# Substitutions in a nanobody against the hydrogenase maturation factor HypA

Target, HypA from Pseudomonadota: MHELSLAGGILQLLEDAARRERFARVTLLRLEAGKLCGVEVRALRFALEAIASGTCLEGACIEIEEPEGQAWCLQCNAAVALAERGAPCSGCGGYRLQPTAGTELRVMDMLVEDHWCPE

Starting nanobody, numbered sequentially: QVQLQESGGGLVQPGSSLRLSCAASGFTFEDYSMHWVRQAPGKGPEWVSSIDGNGDTTNYATSVKGRFSISRDNPSKTLYLQMNSLRPEDSAVYYCAAAKYFEGDFSYNISKYRGQGTQVTVSS

Structure prediction before any mutation:
Amino acid sequence: MHELSLAGGILQLLEDAARRERFARVTLLRLEAGKLCGVEVRALRFALEAIASGTCLEGACIEIEEPEGQAWCLQCNAAVALAERGAPCSGCGGYRLQPTAGTELRVMDMLVEDHWCPE
Amino acid sequence: QVQLQESGGGLVQPGSSLRLSCAASGFTFEDYSMHWVRQAPGKGPEWVSSIDGNGDTTNYATSVKGRFSISRDNPSKTLYLQMNSLRPEDSAVYYCAAAKYFEGDFSYNISKYRGQGTQVTVSS
């Protein structure tokens, strides 16, 4: 459900862009889903593919980059890698962490064509 | 009218190098980020690399990082891709594309205008 709602939002963004920039079809969609963004990438991909029929996204290749998580550890006073939200600092085992990278879900790029979308 | 023309592909052995070129016309070249995209037979397009209008920022797909180098020469309106240590999985038609940046509630690039492509085949 969460990923389906996110997929719907992404599709709305693409359809709005298609009307504004007058393209018919997305052939390649590049997304960023950082390790700390709370999105299950396989579920998001499935949801996008499930809702794509009859839209400008139909038949598109979907690439999802998953940047690693990073946080500032207040106890170590240093940046540390963080595999998931809620995990302890790899350096000290503490939880005083401020996520600094790998927190975003966003559209990065799309490759488009002027020919008709299937619907 | 916007035109892009790729060249420099060929048939090579694994481990070889190739340099692709993309000649651009019909738009203000330096205002656009430029991208390389490739497509193997029976597969969808795959993003390879990008470079901003000034040539200061470059990005690469994980599969090519460290082996490929993108560059541009704005006076000659030409985009390049230096491909080293080629592997059979790099075989594809390579396309260049010009991208326009959209800024708003969400910011992203839309790539429009690509050429006919240039074939790269890496086989033993």
């Amino acid at each position: 459900m969460h990923e389906l709602s996110l997929a719907g939002g992404i599709l709305q963004l693409l359809e709005d862009a298609a009307r504004r920039e007058r393209f018919a079809r997305v052939t390649l969609l590049r997304l960023e889903a950082g390790k700390l963004c709370g999105v299950e990438v396989r579920a998001l991909r499935f949801a996008l593919e499930a809702i794509a029929s009859g839209t400008c996204l139909e038949g598109a290749c979907i690439e999802i980059e998953e940047p690693e998580g990073q946080a500032w550890c207040l106890q170590c006073n240093a940046a540390v890698a963080l595999a998931e939200r809620g995990a302890p600092c790899s350096g000290c085992g503490g939880y005083r962490l401020q996520p600094t990278a790998g927190t975003e879900l966003r559209v990065m790029d799309m490759l488009v064509e002027d020919h008709w979308c299937p619907e | 009218q916007v035109q892009l023309q790729e060249s420099g592909g060929g048939l090579v052995q694994p481990g070889s190098s190739l340099r692709l070129s993309c000649a651009a016309s019909g738009f203000t070249f330096e205002d656009y980020s430029m991208h390389w995209v490739r497509q193997a037979p029976g597969k969808g397009p795959e993003w390879v690399s990008s470079i901003d209008g000034n040539g200061d920022t470059t990005n690469y797909a994980t599969s090519v990082k460290g082996r490929f180098s993108i560059s541009r020469d704005n006076p000659s309106k030409t985009l390049y891709l230096q491909m080293n240590s080629l592997r059979p999985e790099d075989s594809a038609v390579y396309y260049c594309a010009a991208a326009k940046y959209f800024e708003g509630d969400f910011s992203y690039n839309i790539s429009k205008y690509r050429g006919q492509g240039t074939q790269v085949t890496v086989s033993s």

All structures and outcomes here are computed predictions, and none has been tested by experiment.

## Round 1: Y108D

Predicted affinity decreases sharply with Y108D. In the starting design, which is the first baseline, this CDR3 tyrosine lies against target L13, V107 and M110 and hydrogen-bonds to R20. The variant has no reliable docked arrangement, plausibly because a short, charged side chain cannot cover that nonpolar surface.

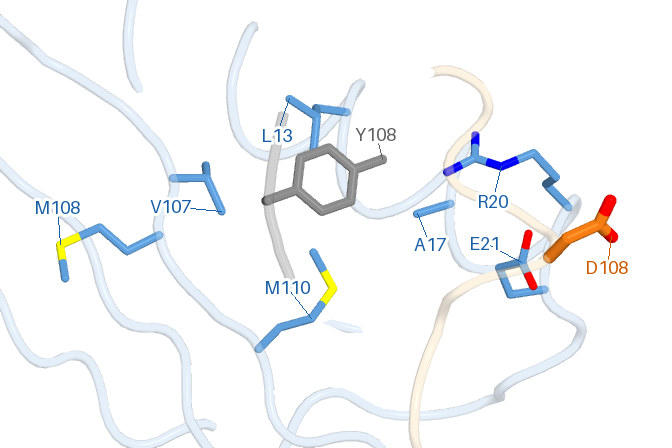
Y108D overlaid on the baseline pose, with the old side chain gray, the new one orange and target residues, including L13, R20, V107 and M110, blue. In every panel, a dashed line is a polar contact in that particular model; the text counts only contacts that most of the models share.

## Round 2: N109Y and I110S

Together, N109Y and I110S are computed to be highly unfavorable. Binder N109 pairs its backbone with target M108 and M110, while binder I110 nestles against target F23, M110 and V112. The variant cannot be placed with confidence. Serine would give up hydrophobic contact, but either substitution could be responsible.

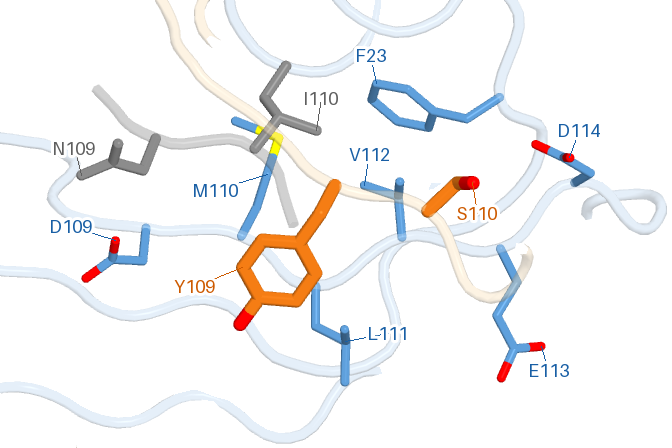
N109Y and I110S overlaid on the baseline pose, near target F23, D109, M110 and V112.

## Round 3: F102E and I110N

F102E with I110N brings a large predicted loss, again without a dependable pose. Binder F102 rests on target E21, where a glutamate might be repelled, and asparagine puts a polar group in place of the nonpolar I110. The two effects cannot be separated.

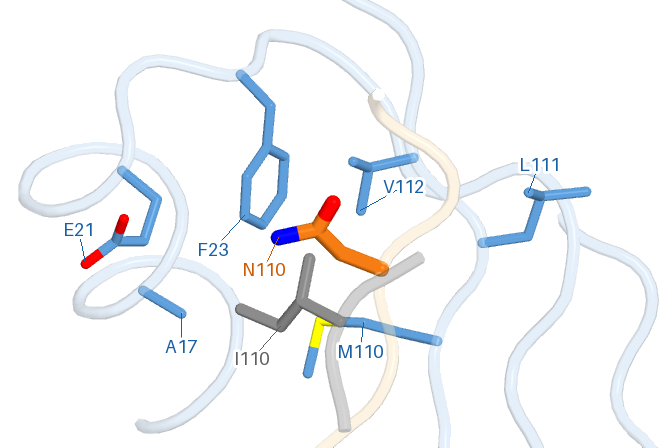
I110N overlaid on the baseline pose, near target F23, M110 and V112.

## Round 4: N109L

N109L is predicted to be tolerated, with no real change, and the baseline keeps asparagine. Leucine loses the hydrogen bond to target D109 but preserves the backbone bonds to M108 and M110, suggesting that the main chain matters most here.

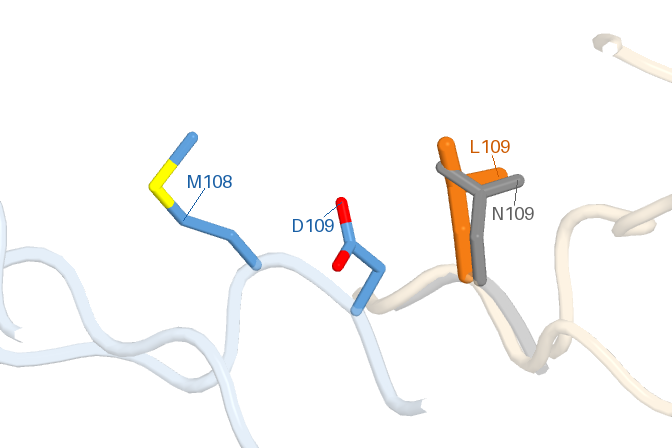
N109L beside target M108 and D109.

## Round 5: Y108R

Y108R is expected to hurt badly. Arginine only grazes target V107 and M108, giving up the ring's packing and its bond to R20. Binder N109 also loses its backbone bond to target M108, and a new contact between binder F106 and target V107 evidently fails to compensate.

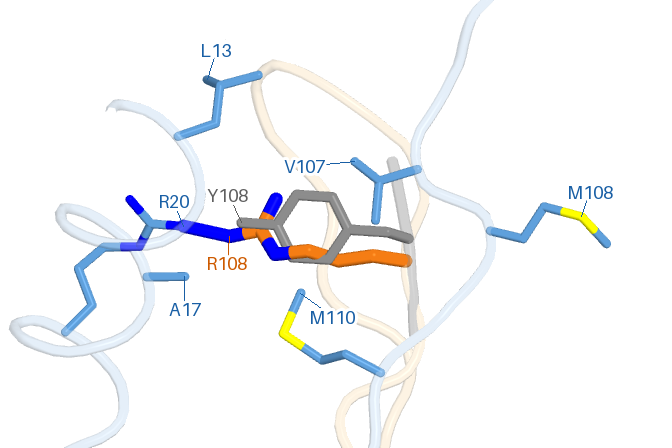
Y108R among target L13, R20, V107, M108 and M110.

## Round 6: Y108I

Y108I is predicted to be severely damaging. Isoleucine touches the target strand from V107 to M110 but no longer reaches L13 or R20 on the helix, and binder N109 loses its bonds to target M108 and D109. Hydrophobicity alone seems insufficient without the ring's length and shape.

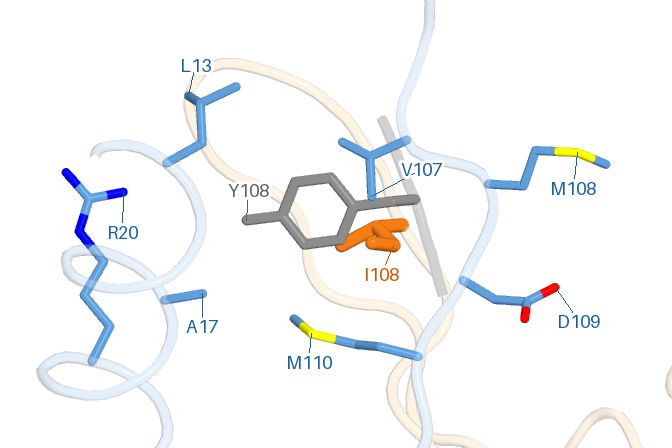
Y108I with target L13, R20 and V107 through M110.

## Round 7: F102M

Predicted affinity is essentially unchanged by F102M, which is not retained. Methionine leans on target E21 as phenylalanine does, so an aromatic ring appears dispensable here. In the binder's framework, P45 loses contact with target L28.

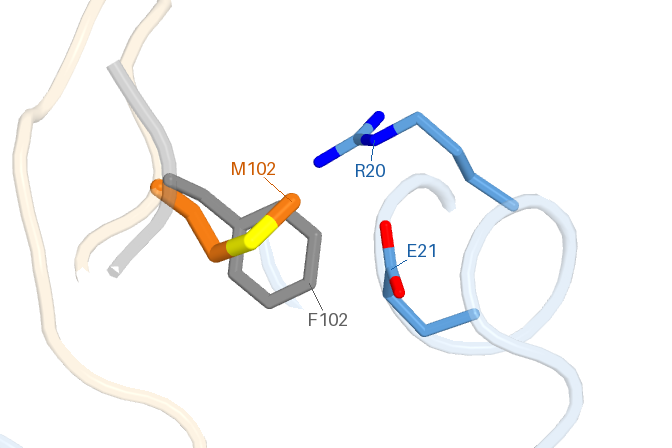
F102M beside target R20 and E21.

## Round 8: F102I

F102I yields a predicted gain and enters the baseline. Isoleucine also rests on target E21, and binder P45 again parts from target L28. A compact, branched side chain may fit better, but the contacts match those of methionine and do not explain the difference.

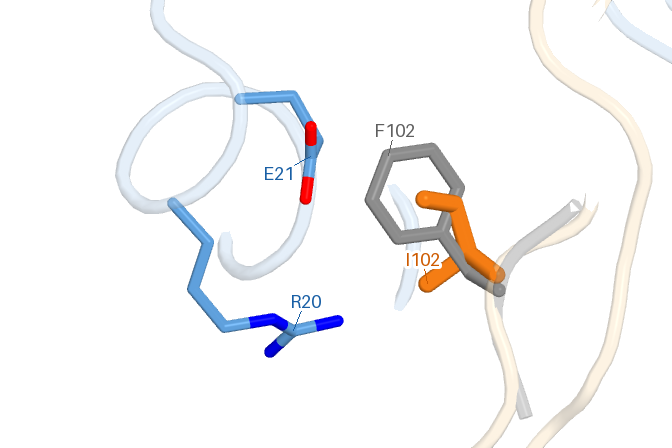
F102I beside target R20 and E21.

## Round 9: Y108L

Y108L is computed to be unfavorable. The baseline tyrosine now contacts target A17, V107 and M110 and bonds to R20, whereas leucine retains only V107. Binder N109 loses its bonds to target M108 and D109, which suggests that the ring helps hold its neighbor against the strand.

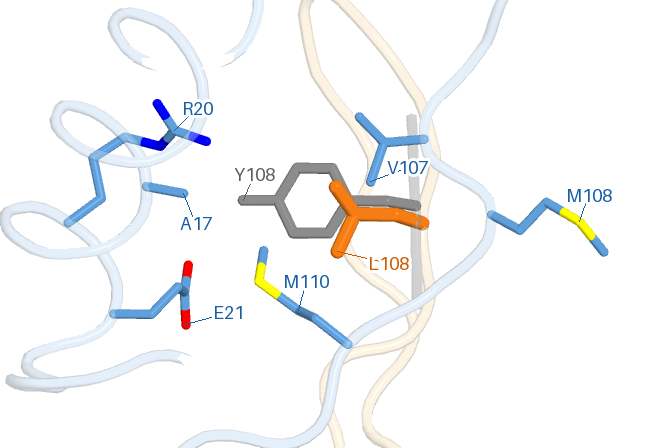
Y108L among target A17, R20, V107 and M110.

## Round 10: F106Q and Y113M

With F106Q and Y113M, predicted affinity increases, and both are carried forward. Glutamine maintains the contact with target L13. Methionine reaches target L111, whereas the tyrosine it replaces has no persistent partner on HypA. That added nonpolar contact is a plausible cause, although neither substitution is tested alone.

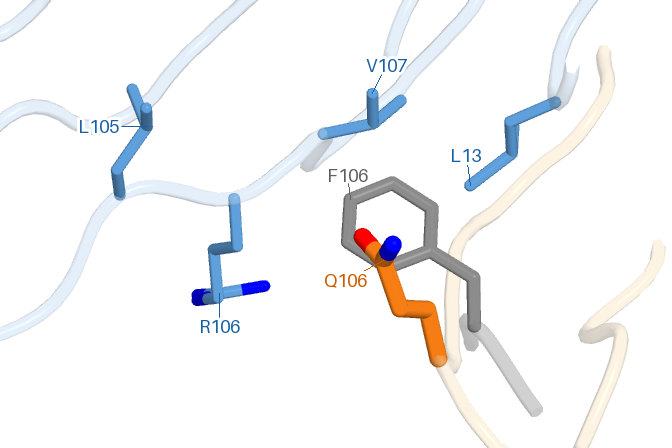
F106Q near target L13, R106 and V107.

## Round 11: I110A

A large predicted loss follows from I110A. In this baseline, isoleucine spans target E21, M110 and V112, while alanine reaches only M110. Since the position stays nonpolar, the likely cost is the missing side-chain volume.

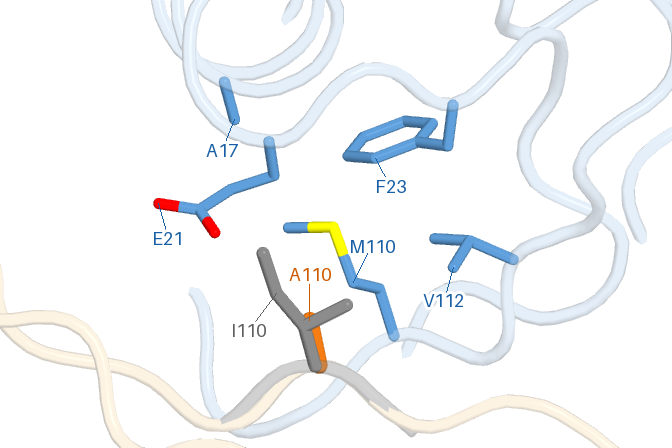
I110A with target E21, F23, M110 and V112.

## Round 12: Y108I and I110Y

Combining Y108I and I110Y is expected to hurt greatly. Binder Y108 covers target L13, A17, V107 and M110, of which isoleucine keeps only M110. The new Y110 touches target M110 and V112 but not E21. The binder shifts, and its N109 loses the backbone bond to target M108. Moving the ring along the loop apparently cannot replace it at 108.

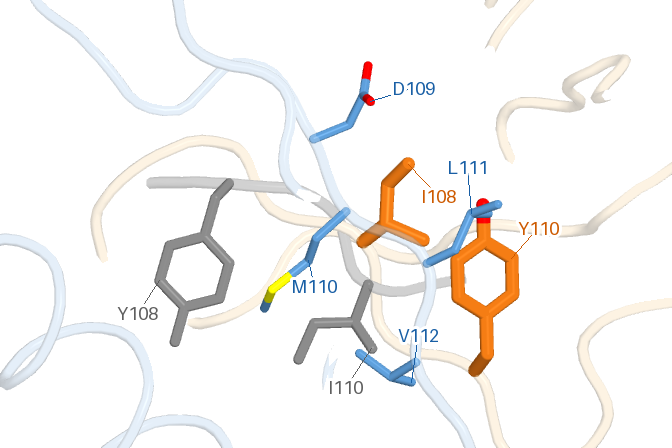
Y108I and I110Y near target D109 through V112, with the baseline binder overlaid on the new pose.

## Round 13: S111L

S111L is predicted to be advantageous and joins the baseline. Leucine preserves serine's backbone bonds to target M110 and V112 and adds packing against the target's own L111. The benefit probably comes from laying nonpolar surface over an intact strand pairing.

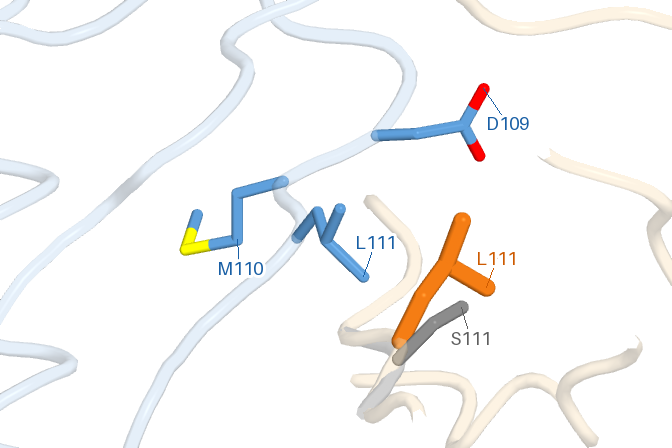
S111L beside target D109, M110 and L111.

## Round 14: K100F and I110R

Predicted affinity decreases with K100F and I110R. Phenylalanine forfeits the lysine's salt bridge to target E21 and finds no lasting contact. Arginine forms salt bridges with target E21 and D114 but leaves M110. Neighboring residues gain contacts, including a hydrogen bond from binder Y108 to target E21, yet binder L111 loses its backbone bond to target V112. The losses seem to outweigh the additions, though each substitution's share is unknown.

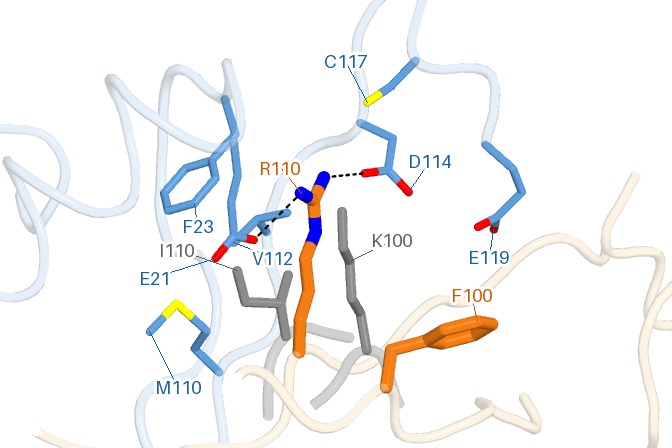
K100F and I110R with target E21, M110, V112 and D114.

## Round 15: N109S

N109S is computed to be neutral, and asparagine stays. Like leucine, serine drops the bond to target D109 while keeping the backbone pairing with M108 and M110, further evidence that this side chain contributes little.

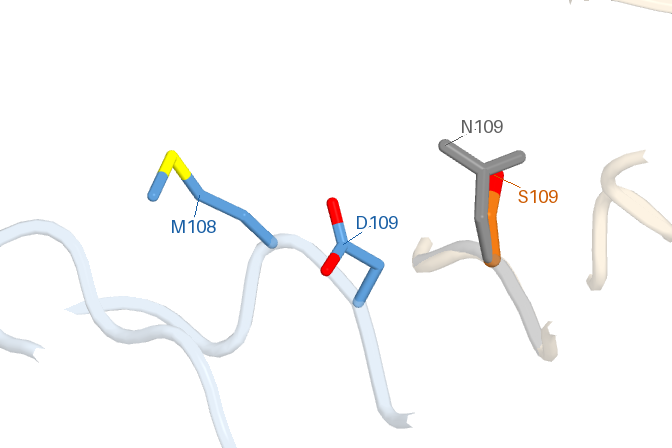
N109S beside target M108 and D109.

## Round 16: K112E

K112E leaves predicted affinity about the same and is not adopted. Lysine lies against target V112 and forms a salt bridge with D114, whereas glutamate touches and hydrogen-bonds to target H115. The new partner may offset the lost ones.

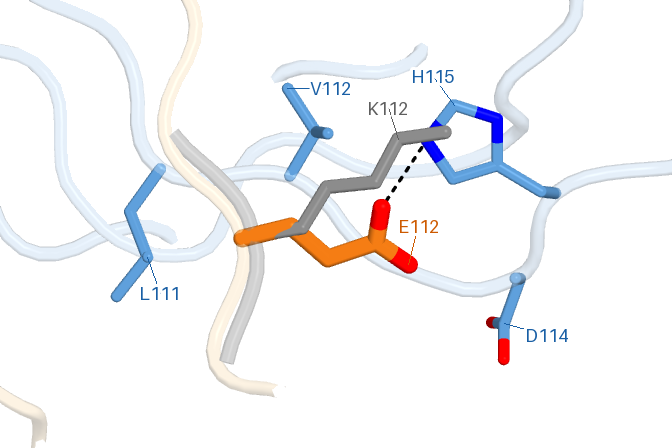
K112E near target V112, D114 and H115.

## The resulting design

The best design carries F102I, F106Q, S111L and Y113M, all in CDR3, and its predicted affinity is far higher than that of the start.

Its sequence: QVQLQESGGGLVQPGSSLRLSCAASGFTFEDYSMHWVRQAPGKGPEWVSSIDGNGDTTNYATSVKGRFSISRDNPSKTLYLQMNSLRPEDSAVYYCAAAKYIEGDQSYNILKMRGQGTQVTVSS

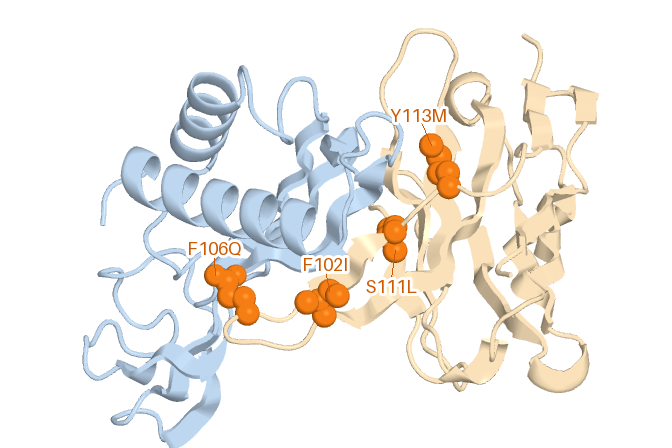
The whole final complex, with HypA pale blue, the nanobody pale orange and the side chains that differ from the start as orange spheres.

## What HypA wants from a binder

The predictions favor a CDR3 that pairs its backbone, at positions 109 and 111, with the target strand from M108 to V112. Tyrosine at binder position 108 and isoleucine at 110 reach from that strand to the neighboring helix. The tyrosine's packing seems more important than its bond to target R20, which the best design lacks.

Around this core, the favored binder residues are isoleucine at 102, against target E21, and leucine at 111, against target L111. Binder Q106 and M113 are supported only as a pair. Binder K100 keeps its salt bridge to target E21 and framework P45 and W47 add contacts, but their individual contributions are untested. Binder position 109 accepts leucine or serine, and 112 accepts a reversed charge.

The changes to avoid are at binder positions 108 and 110. Charged or aliphatic replacements for the tyrosine, and trimming the isoleucine to alanine, all bring predicted losses. So does every combination tried with a polar, charged or aromatic residue at 110, and every variant that breaks a backbone bond to the target strand.